# Tuning a minibinder against a flavohemoprotein domain

The target is the FAD-binding FR-type domain of flavohemoprotein from *Oceanobacillus iheyensis*. The site spans several strands and their neighbouring loops, mixing hydrophobic, polar and charged side chains.

Target sequence: TGFRDFKVIKKVKESKEITSFYLKPDDNLPITTFIPGQYITIKAQIESEAYVHLRQYSLSTAPGKDYYRISVKREASNQPIGVVSNYLHTSVEVGSVLPISAPAGDFILD

Starting 94-residue minibinder: LDFDSGLVTFRIALSKLPDPDRVRREVERLIERARRNPAFGAAGLQENEDPDGRPVMTVMLLRPDASGADEARARRDFRRAVERFRRALLRILR

Computed backbone of the complex, before any changes:
């Protein structure tokens, strides 16, 4: 599988619109290292949604830590593109477990 | 493409396209079809910005969970479906 369960170890409101989530693997094994500009993918099964949602977020810490950090901008709740971001802001707290892929990709543009 | 991980990602630089709104609509329809295809466990679409602030559309295709004999079939079906998806995507981009 390409996803590991990560526990939210810290949730920090950075501004009115942005909250950072600190994520450690729930299996206590080391994280996969990354390069600046890479993304992780969150697999979100949200109770009110017919489909599993996938959302990528850029890693917002320097490499070399034993956790990942993402910084999530809250989208307006009345817009469909904000389903995962609103879920993270409203329903995901310290102790929550999220399936997360290893860091992948850079901006490869044709 | 990395089929072994079970997650395939395509990134589209919308700023390089003459009609990015058409591409958005067509890719959205392609993703809606992919969500109904049993070869995929999930299909996702998002729009974000590259480091220079230019719009990028990201497509994500996930292989369904499977074990034992079903795993080999899931991997083959996923690969074929991703290849078909990629071809459809390239037609949209032209």
């Amino acid at each position: 599988t390409g996803f590991r369960d990560f526990k939210v170890i810290k949730k920090v409101k950075e501004s009115k619109e942005i909250t950072s989530f600190y994520l450690k693997p729930d299996d206590n094994l080391p994280i996969t290292t990354f390069i600046p500009g890479q993304y992780i993918t969150i697999k979100a099964q949200i109770e009110s949604e017919a489909y599993v949602h996938l959302r990528q977020y850029s890693l917002s810490t320097a490499p070399g830590k034993d956790y990942y950090r993402i910084s999530v901008k809250r989208e307006a709740s009345n817009q469909p593109i904000g389903v995962v971001s609103n879920y993270l802001h409203t329903s995901v707290e310290v102790g929550s477990v999220l399936p997360i892929s290893a860091p992948a990709g850079d901006f490869i543009l044709d | 493409l990395d089929f072994d991980s079970g997650l395939v990602t395509f990134r589209i630089a919308l700023s390089k396209l003459p009609d990015p709104d058409r591409v958005r609509r067509e890719v959205e329809r392609l993703i809606e079809r992919a969500r109904r295809n049993p070869a995929f466990g999930a299909a996702g679409l998002q729009e974000n910005e590259d480091p220079d602030g230019r719009p990028v559309m990201t497509v994500m295709l996930l292989r369904p969970d499977a074990s034992g004999a079903d795993e080999a079939r899931a991997r083959r079906d996923f690969r074929r479906a991703v290849e078909r998806f990629r071809r459809a995507l390239l037609r949209i981009l032209r």

Every structure and outcome here is a computed prediction, untested by experiment. Each candidate makes swaps in the baseline, the best binder so far. Swaps are always in the binder, and three-letter names denote target residues unless marked otherwise.

## 1. Positions 11, 50 and 62

What happens on changing arginine 11 to histidine, aspartate 50 to phenylalanine and leucine 62 to arginine? Arginine 11 rests on target Tyr39 and hydrogen-bonds to Gln56, the leucine meets Phe3 and Leu54, and the aspartate has no stable contact.

Predicted binding is far weaker, and the binder cannot be placed reliably. Disrupting two interface positions is a plausible cause.

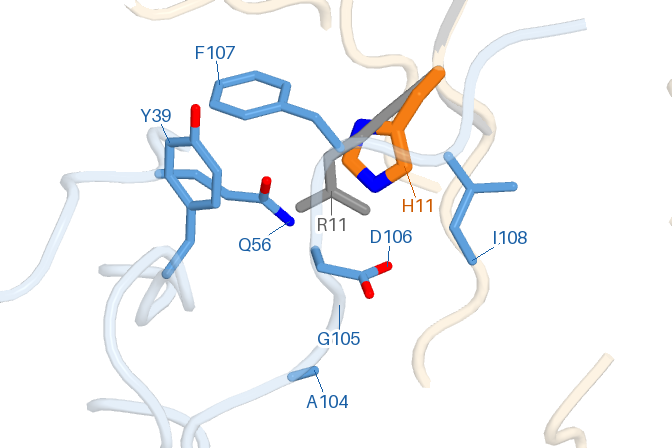
Arginine 11 (gray) to histidine (orange), overlaid on the earlier pose, with target residues including Tyr39, Gln56 and Asp106 in blue. Here and below, any dashes link polar atoms that lie close in one sampled model; the description keeps to bonds found in a majority of the models.

## 2. Position 44

Is there room to change glycine 44 to histidine? The glycine, in the binder's second strand, just grazes target Leu54.

The swap is predicted to be severely damaging, leaving no dependable binding arrangement. The ring may be too bulky so near the target's strand.

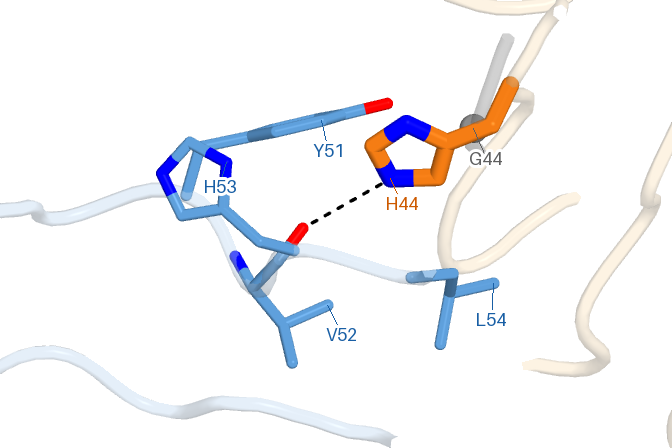
Glycine 44 to histidine, beside target Val52, His53 and Leu54.

## 3. Positions 5, 63 and 81

How about serine 5 to glycine, arginine 63 to lysine and alanine 81 to glutamate? Only the serine reaches the target, brushing Thr1 and Gly2.

The set is predicted to be tolerated, and the baseline stays. The glycine still skims Gly2, and binder Arg11 gains contact with target Asp106. These positions seem peripheral.

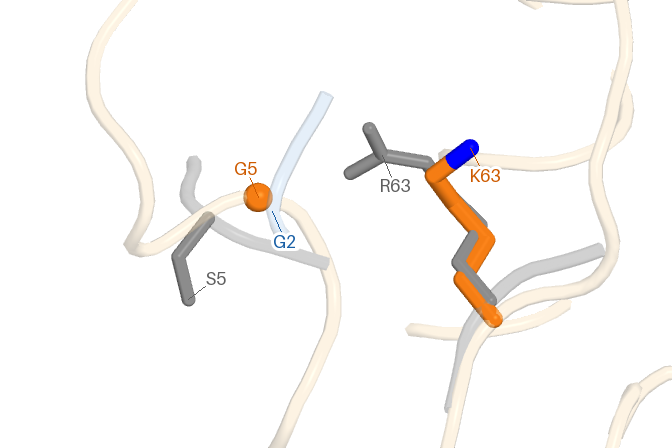
Serine 5 to glycine and arginine 63 to lysine, with target Gly2.

## 4. Positions 7, 9 and 49

What follows from leucine 7 to glutamate, threonine 9 to asparagine and glutamate 49 to methionine? The originals respectively lean on target Thr41, hydrogen-bond to Gln56 and graze Tyr39.

Predicted affinity falls sharply, and the binder's placement becomes uncertain. Burying a charge at 7 or disturbing the hydrogen bond at 9 could be responsible.

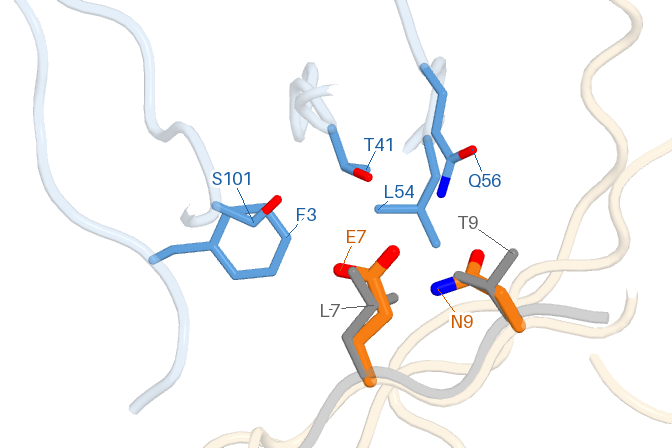
Leucine 7 to glutamate and threonine 9 to asparagine, overlaid on the earlier pose near target Thr41 and Gln56.

## 5. Position 48

Does changing asparagine 48 to methionine matter, when the asparagine hardly reaches target Tyr39?

Predicted binding is stronger, and this candidate becomes the baseline. The methionine settles against Tyr39, although binder Met60 loses contact with target Arg55. A longer, nonpolar side chain probably suits the aromatic ring.

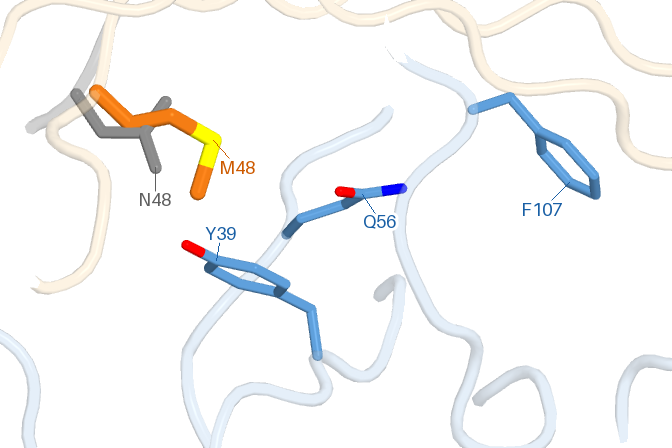
Asparagine 48 to methionine, with target Tyr39, Gln56 and Phe107.

## 6. Positions 11, 60 and 90

What of arginine 11 to methionine, methionine 60 to glutamate and leucine 90 to arginine? Besides meeting target Tyr39 and Gln56, arginine 11 now touches Ile108, forms a salt bridge with Asp106 and shares backbone hydrogen bonds with Phe107 and Leu109. Methionine 60 lies against Leu54 and Gln56, and the leucine brushes Leu109.

Together they are predicted to weaken binding greatly, and no reliable complex emerges. Removing the salt bridge and putting a charge beside Leu54 may both contribute.

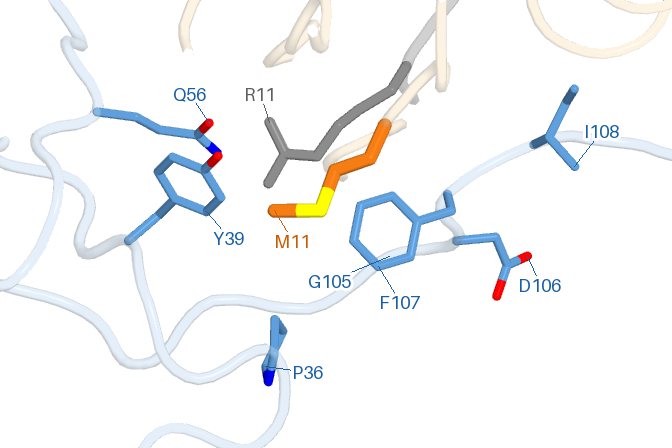
Arginine 11 to methionine, with target Tyr39, Gln56 and Asp106.

## 7. Positions 62 and 90

How does the binder respond to leucine 62 to glutamate and leucine 90 to glutamate? The first sits against target Phe3 and Leu54, while the second skims Leu109.

Predicted affinity rises, and both swaps carry forward. Binder Glu62 keeps the Phe3 contact and forms a salt bridge with target Lys43, while position 90 has no lasting contact. The charge pair is the likeliest reason, though neither swap is tested alone.

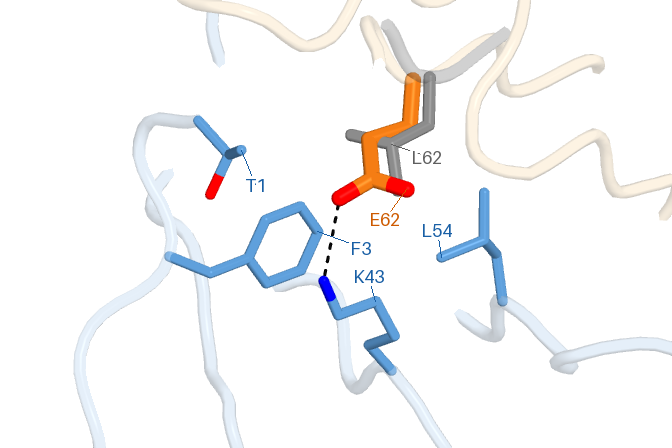
Leucine 62 to glutamate, with target Phe3, Lys43 and Leu54.

## 8. Positions 13, 44 and 45

What comes of alanine 13 to arginine, glycine 44 to aspartate and leucine 45 to aspartate? The alanine and leucine backbones hydrogen-bond to target Leu109 and Arg55 respectively, and the glycine grazes Leu54.

The trio is predicted to be advantageous and joins the baseline. Binder Asp44 nestles against target Leu54, hydrogen-bonds to its backbone and forms a salt bridge with Arg55. The other two make only glancing contacts, so position 44 probably drives the gain: unlike histidine, aspartate is compact and complements Arg55's charge.

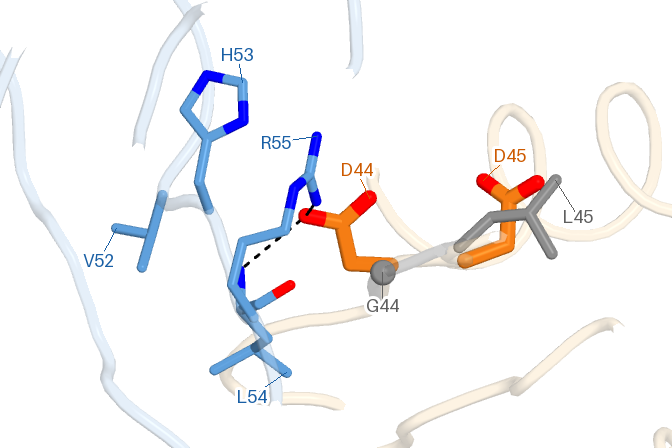
Glycine 44 and leucine 45 to aspartate, with target Leu54 and Arg55.

## 9. Positions 86 and 93

Do arginine 86 to lysine and leucine 93 to alanine make a difference? Both lie in the binder's second helix, where the arginine has no regular target partner and the leucine meets Leu109.

Predicted binding is about the same, so the baseline stands. The lysine reaches Phe107 while the alanine lets go of Leu109. These effects may be small, or may cancel.

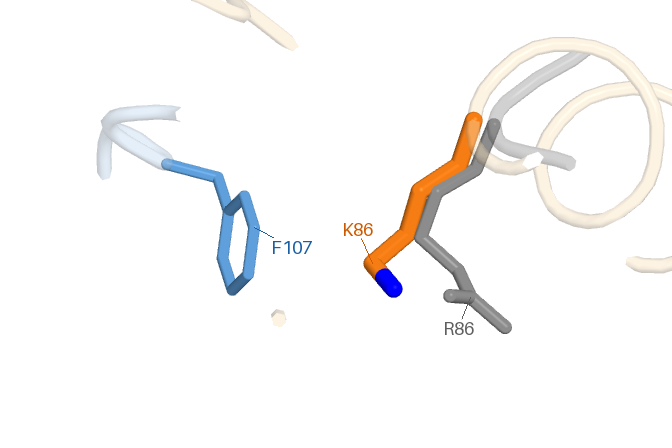
Arginine 86 to lysine, with target Phe107.

## 10. Positions 13, 35 and 44

What about arginine 13 to valine, arginine 35 to tyrosine and aspartate 44 to glutamine? Position 13 brushes target Leu109 and Asp110, 35 rests on Tyr51, and 44 engages Leu54 and Arg55.

Predicted affinity falls steeply. The valine makes only light contact, and the tyrosine keeps Tyr51. The glutamine hydrogen-bonds to the Val52 and Leu54 backbones but lacks the salt bridge, and binder Glu62 no longer nestles against target Phe3 and Lys43. An extra hydrogen bond apparently cannot cover such losses.

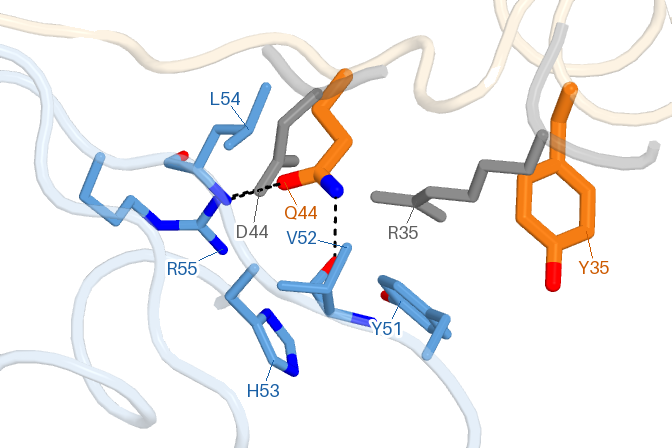
Aspartate 44 to glutamine and arginine 35 to tyrosine, with target Tyr51, Leu54 and Arg55.

## 11. Position 86

What does arginine 86 to lysine do alone, starting from no stable target contact?

Predicted affinity holds level, and the swap is not kept. The lysine again meets Phe107, while binder Glu49 loses its backbone hydrogen bond to target Tyr39. The new contact seems to bring no net benefit.

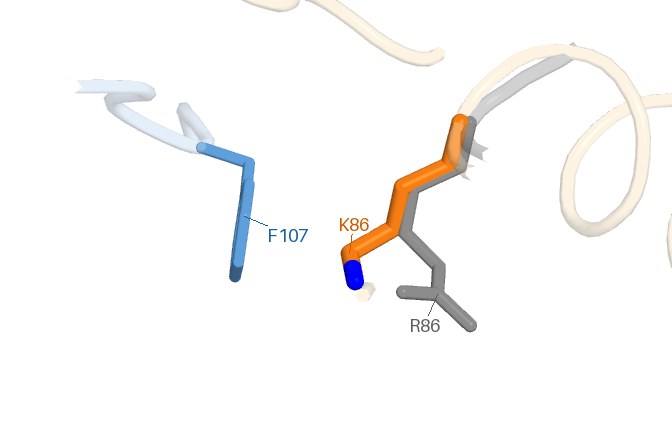
Arginine 86 to lysine, beside target Phe107.

## 12. Positions 47 and 60

How do glutamate 47 to glutamine and methionine 60 to phenylalanine fare? The glutamate lacks a consistent target partner, and the methionine touches Leu54 and Gln56.

The pair is predicted to weaken binding. The glutamine grazes Ile81 and the ring adds Thr41 and Arg55, but binder Thr9 and Met48 lose their hydrogen bond and packing, respectively, with target Gln56. The rigid ring may displace its neighbours.

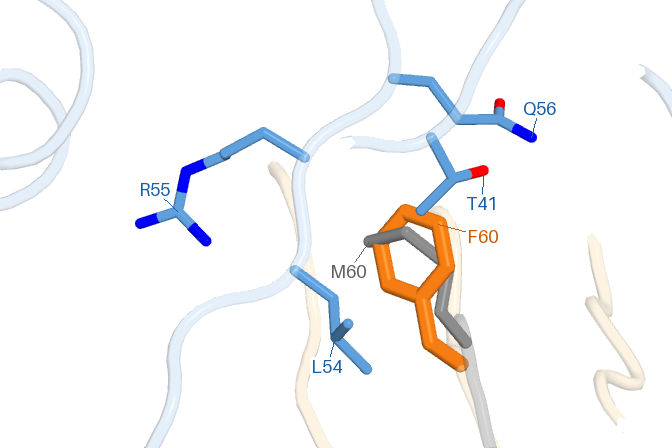
Methionine 60 to phenylalanine, with target Thr41, Leu54, Arg55 and Gln56.

## 13. Positions 1, 7 and 89

What do larger aromatics bring, with leucine 1 to tryptophan, leucine 7 to tyrosine and leucine 89 to tryptophan? The first leucine meets target Phe107, the second Phe3 and Thr41, and the third Leu109.

Predicted binding is much weaker. The tyrosine adds Ser101 and a hydrogen bond to Thr41, but position 1 shifts to Ala104 and 89 disengages. Binder Thr9 loses its bond to target Gln56, and binder Phe10 leaves target Leu109, suggesting that the bulk unsettles the binder's first strand.

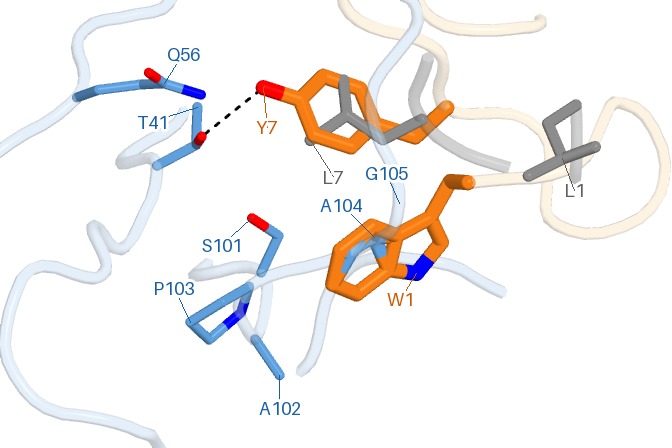
Leucine 7 to tyrosine and leucine 1 to tryptophan, with target Thr41, Ser101 and Ala104.

## 14. Positions 7, 8 and 42

And what of leucine 7 to methionine, valine 8 to alanine and alanine 42 to threonine? Position 7 touches target Phe3 and Thr41, 8 skims Gly105, and 42 sits against Val52 and Leu54.

The combination is predicted to be highly damaging. Positions 7 and 42 keep their partners and 8 loses only a faint touch, which hardly explains the drop. Binder Ser5 and Glu49 lose backbone hydrogen bonds to the target, hinting at a wider shift.

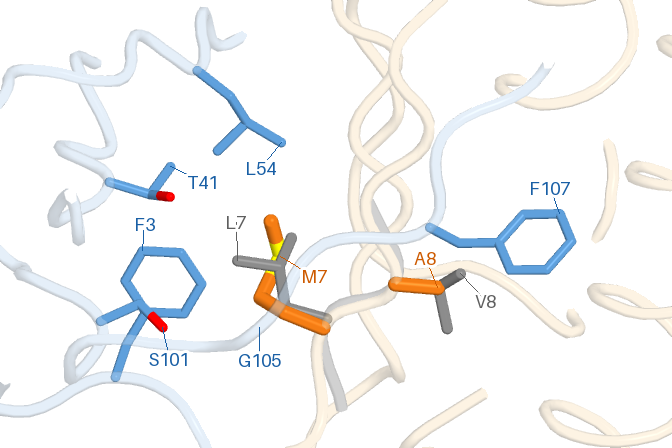
Leucine 7 to methionine and valine 8 to alanine, with target Phe3, Thr41 and Gly105.

## 15. Positions 45, 62 and 64

Where do aspartate 45 to leucine, glutamate 62 to leucine and proline 64 to alanine lead? The aspartate brushes target Arg55, the glutamate meets Phe3 and pairs with Lys43, and the proline has no stable contact.

Predicted affinity falls. Contacts at 45 and 64 are unchanged, while 62 trades Lys43 for Leu54. This supports the inference that the salt bridge matters.

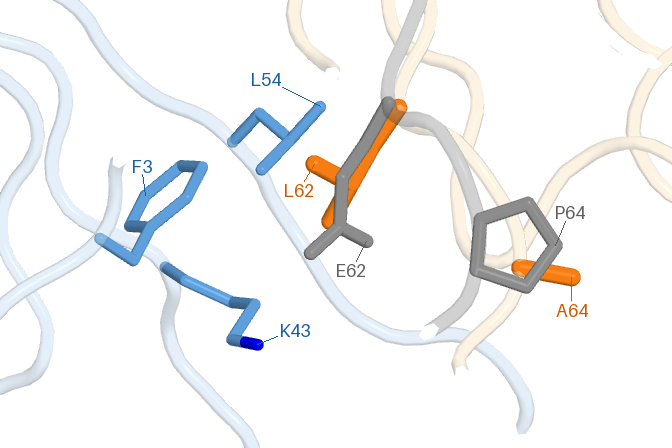
Glutamate 62 to leucine and proline 64 to alanine, with target Phe3, Lys43 and Leu54.

## 16. Positions 36 and 93

What results from arginine 36 to glutamate and leucine 93 to alanine? The arginine grazes target Tyr51, and the leucine leans on Leu109.

The pair is predicted to be tolerated, leaving the baseline in place. Both contacts vanish, so they appear dispensable.

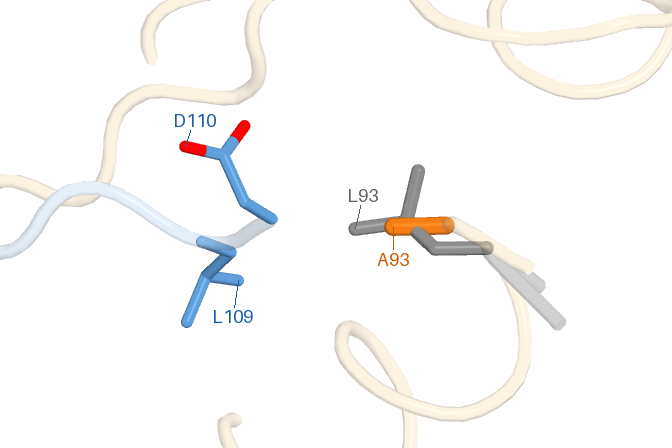
Leucine 93 to alanine, with target Leu109 and Asp110.

## 17. Position 42

How does alanine 42 to leucine suit a position lying against hydrophobic target Val52 and Leu54?

Predicted binding is weaker. The leucine keeps both partners and reaches Lys43, but binder Glu62 loses its packing on that lysine, and binder Glu49 its bond to target Tyr39. The larger side chain probably crowds the area.

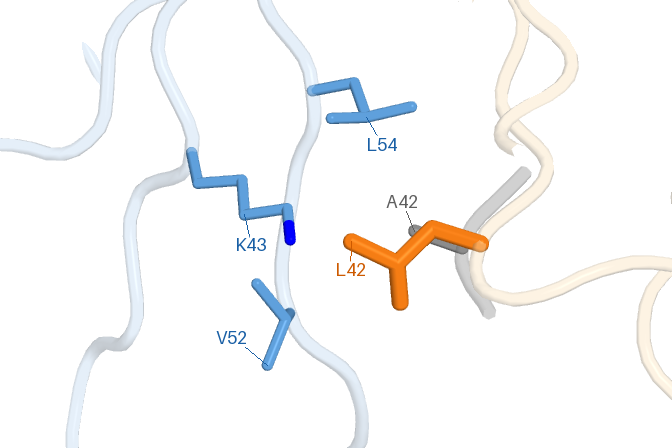
Alanine 42 to leucine, with target Lys43, Val52 and Leu54.

## The resulting design

Candidate 8 is the best overall, with far stronger predicted binding than the start. This binder carries the new residues Arg13, Asp44, Asp45, Met48, Glu62 and Glu90.

Final sequence: LDFDSGLVTFRIRLSKLPDPDRVRREVERLIERARRNPAFGAADDQEMEDPDGRPVMTVMLERPDASGADEARARRDFRRAVERFRRALERILR

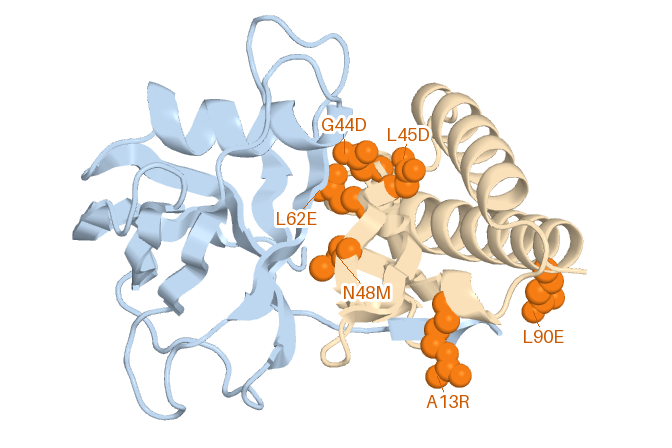
The final complex, with the target pale blue, the binder pale orange and side chains that differ from the start as orange spheres.

## What this target wants

The predictions favor a binder whose first strand pairs with the backbone of target Phe107 and Leu109, with leucine at 7 and threonine at 9. They also favor three salt bridges: binder Arg11, Asp44 and Glu62 with target Asp106, Arg55 and Lys43, respectively.

Around these, flexible methionines at 48 and 60 cover target Tyr39 and Leu54, glutamine 46 hydrogen-bonds to the backbone of Gln56, and a small alanine fits at 42. Binder positions 36, 86 and 93 appear forgiving.

The predictions disfavor histidine at 44 and leucine at 42. Candidates that remove a salt bridge or replace the residues at 7 or 60 also fare poorly, though that evidence comes from combined swaps. Added bulk deserves particular caution, since its new contacts often come with the loss of existing ones.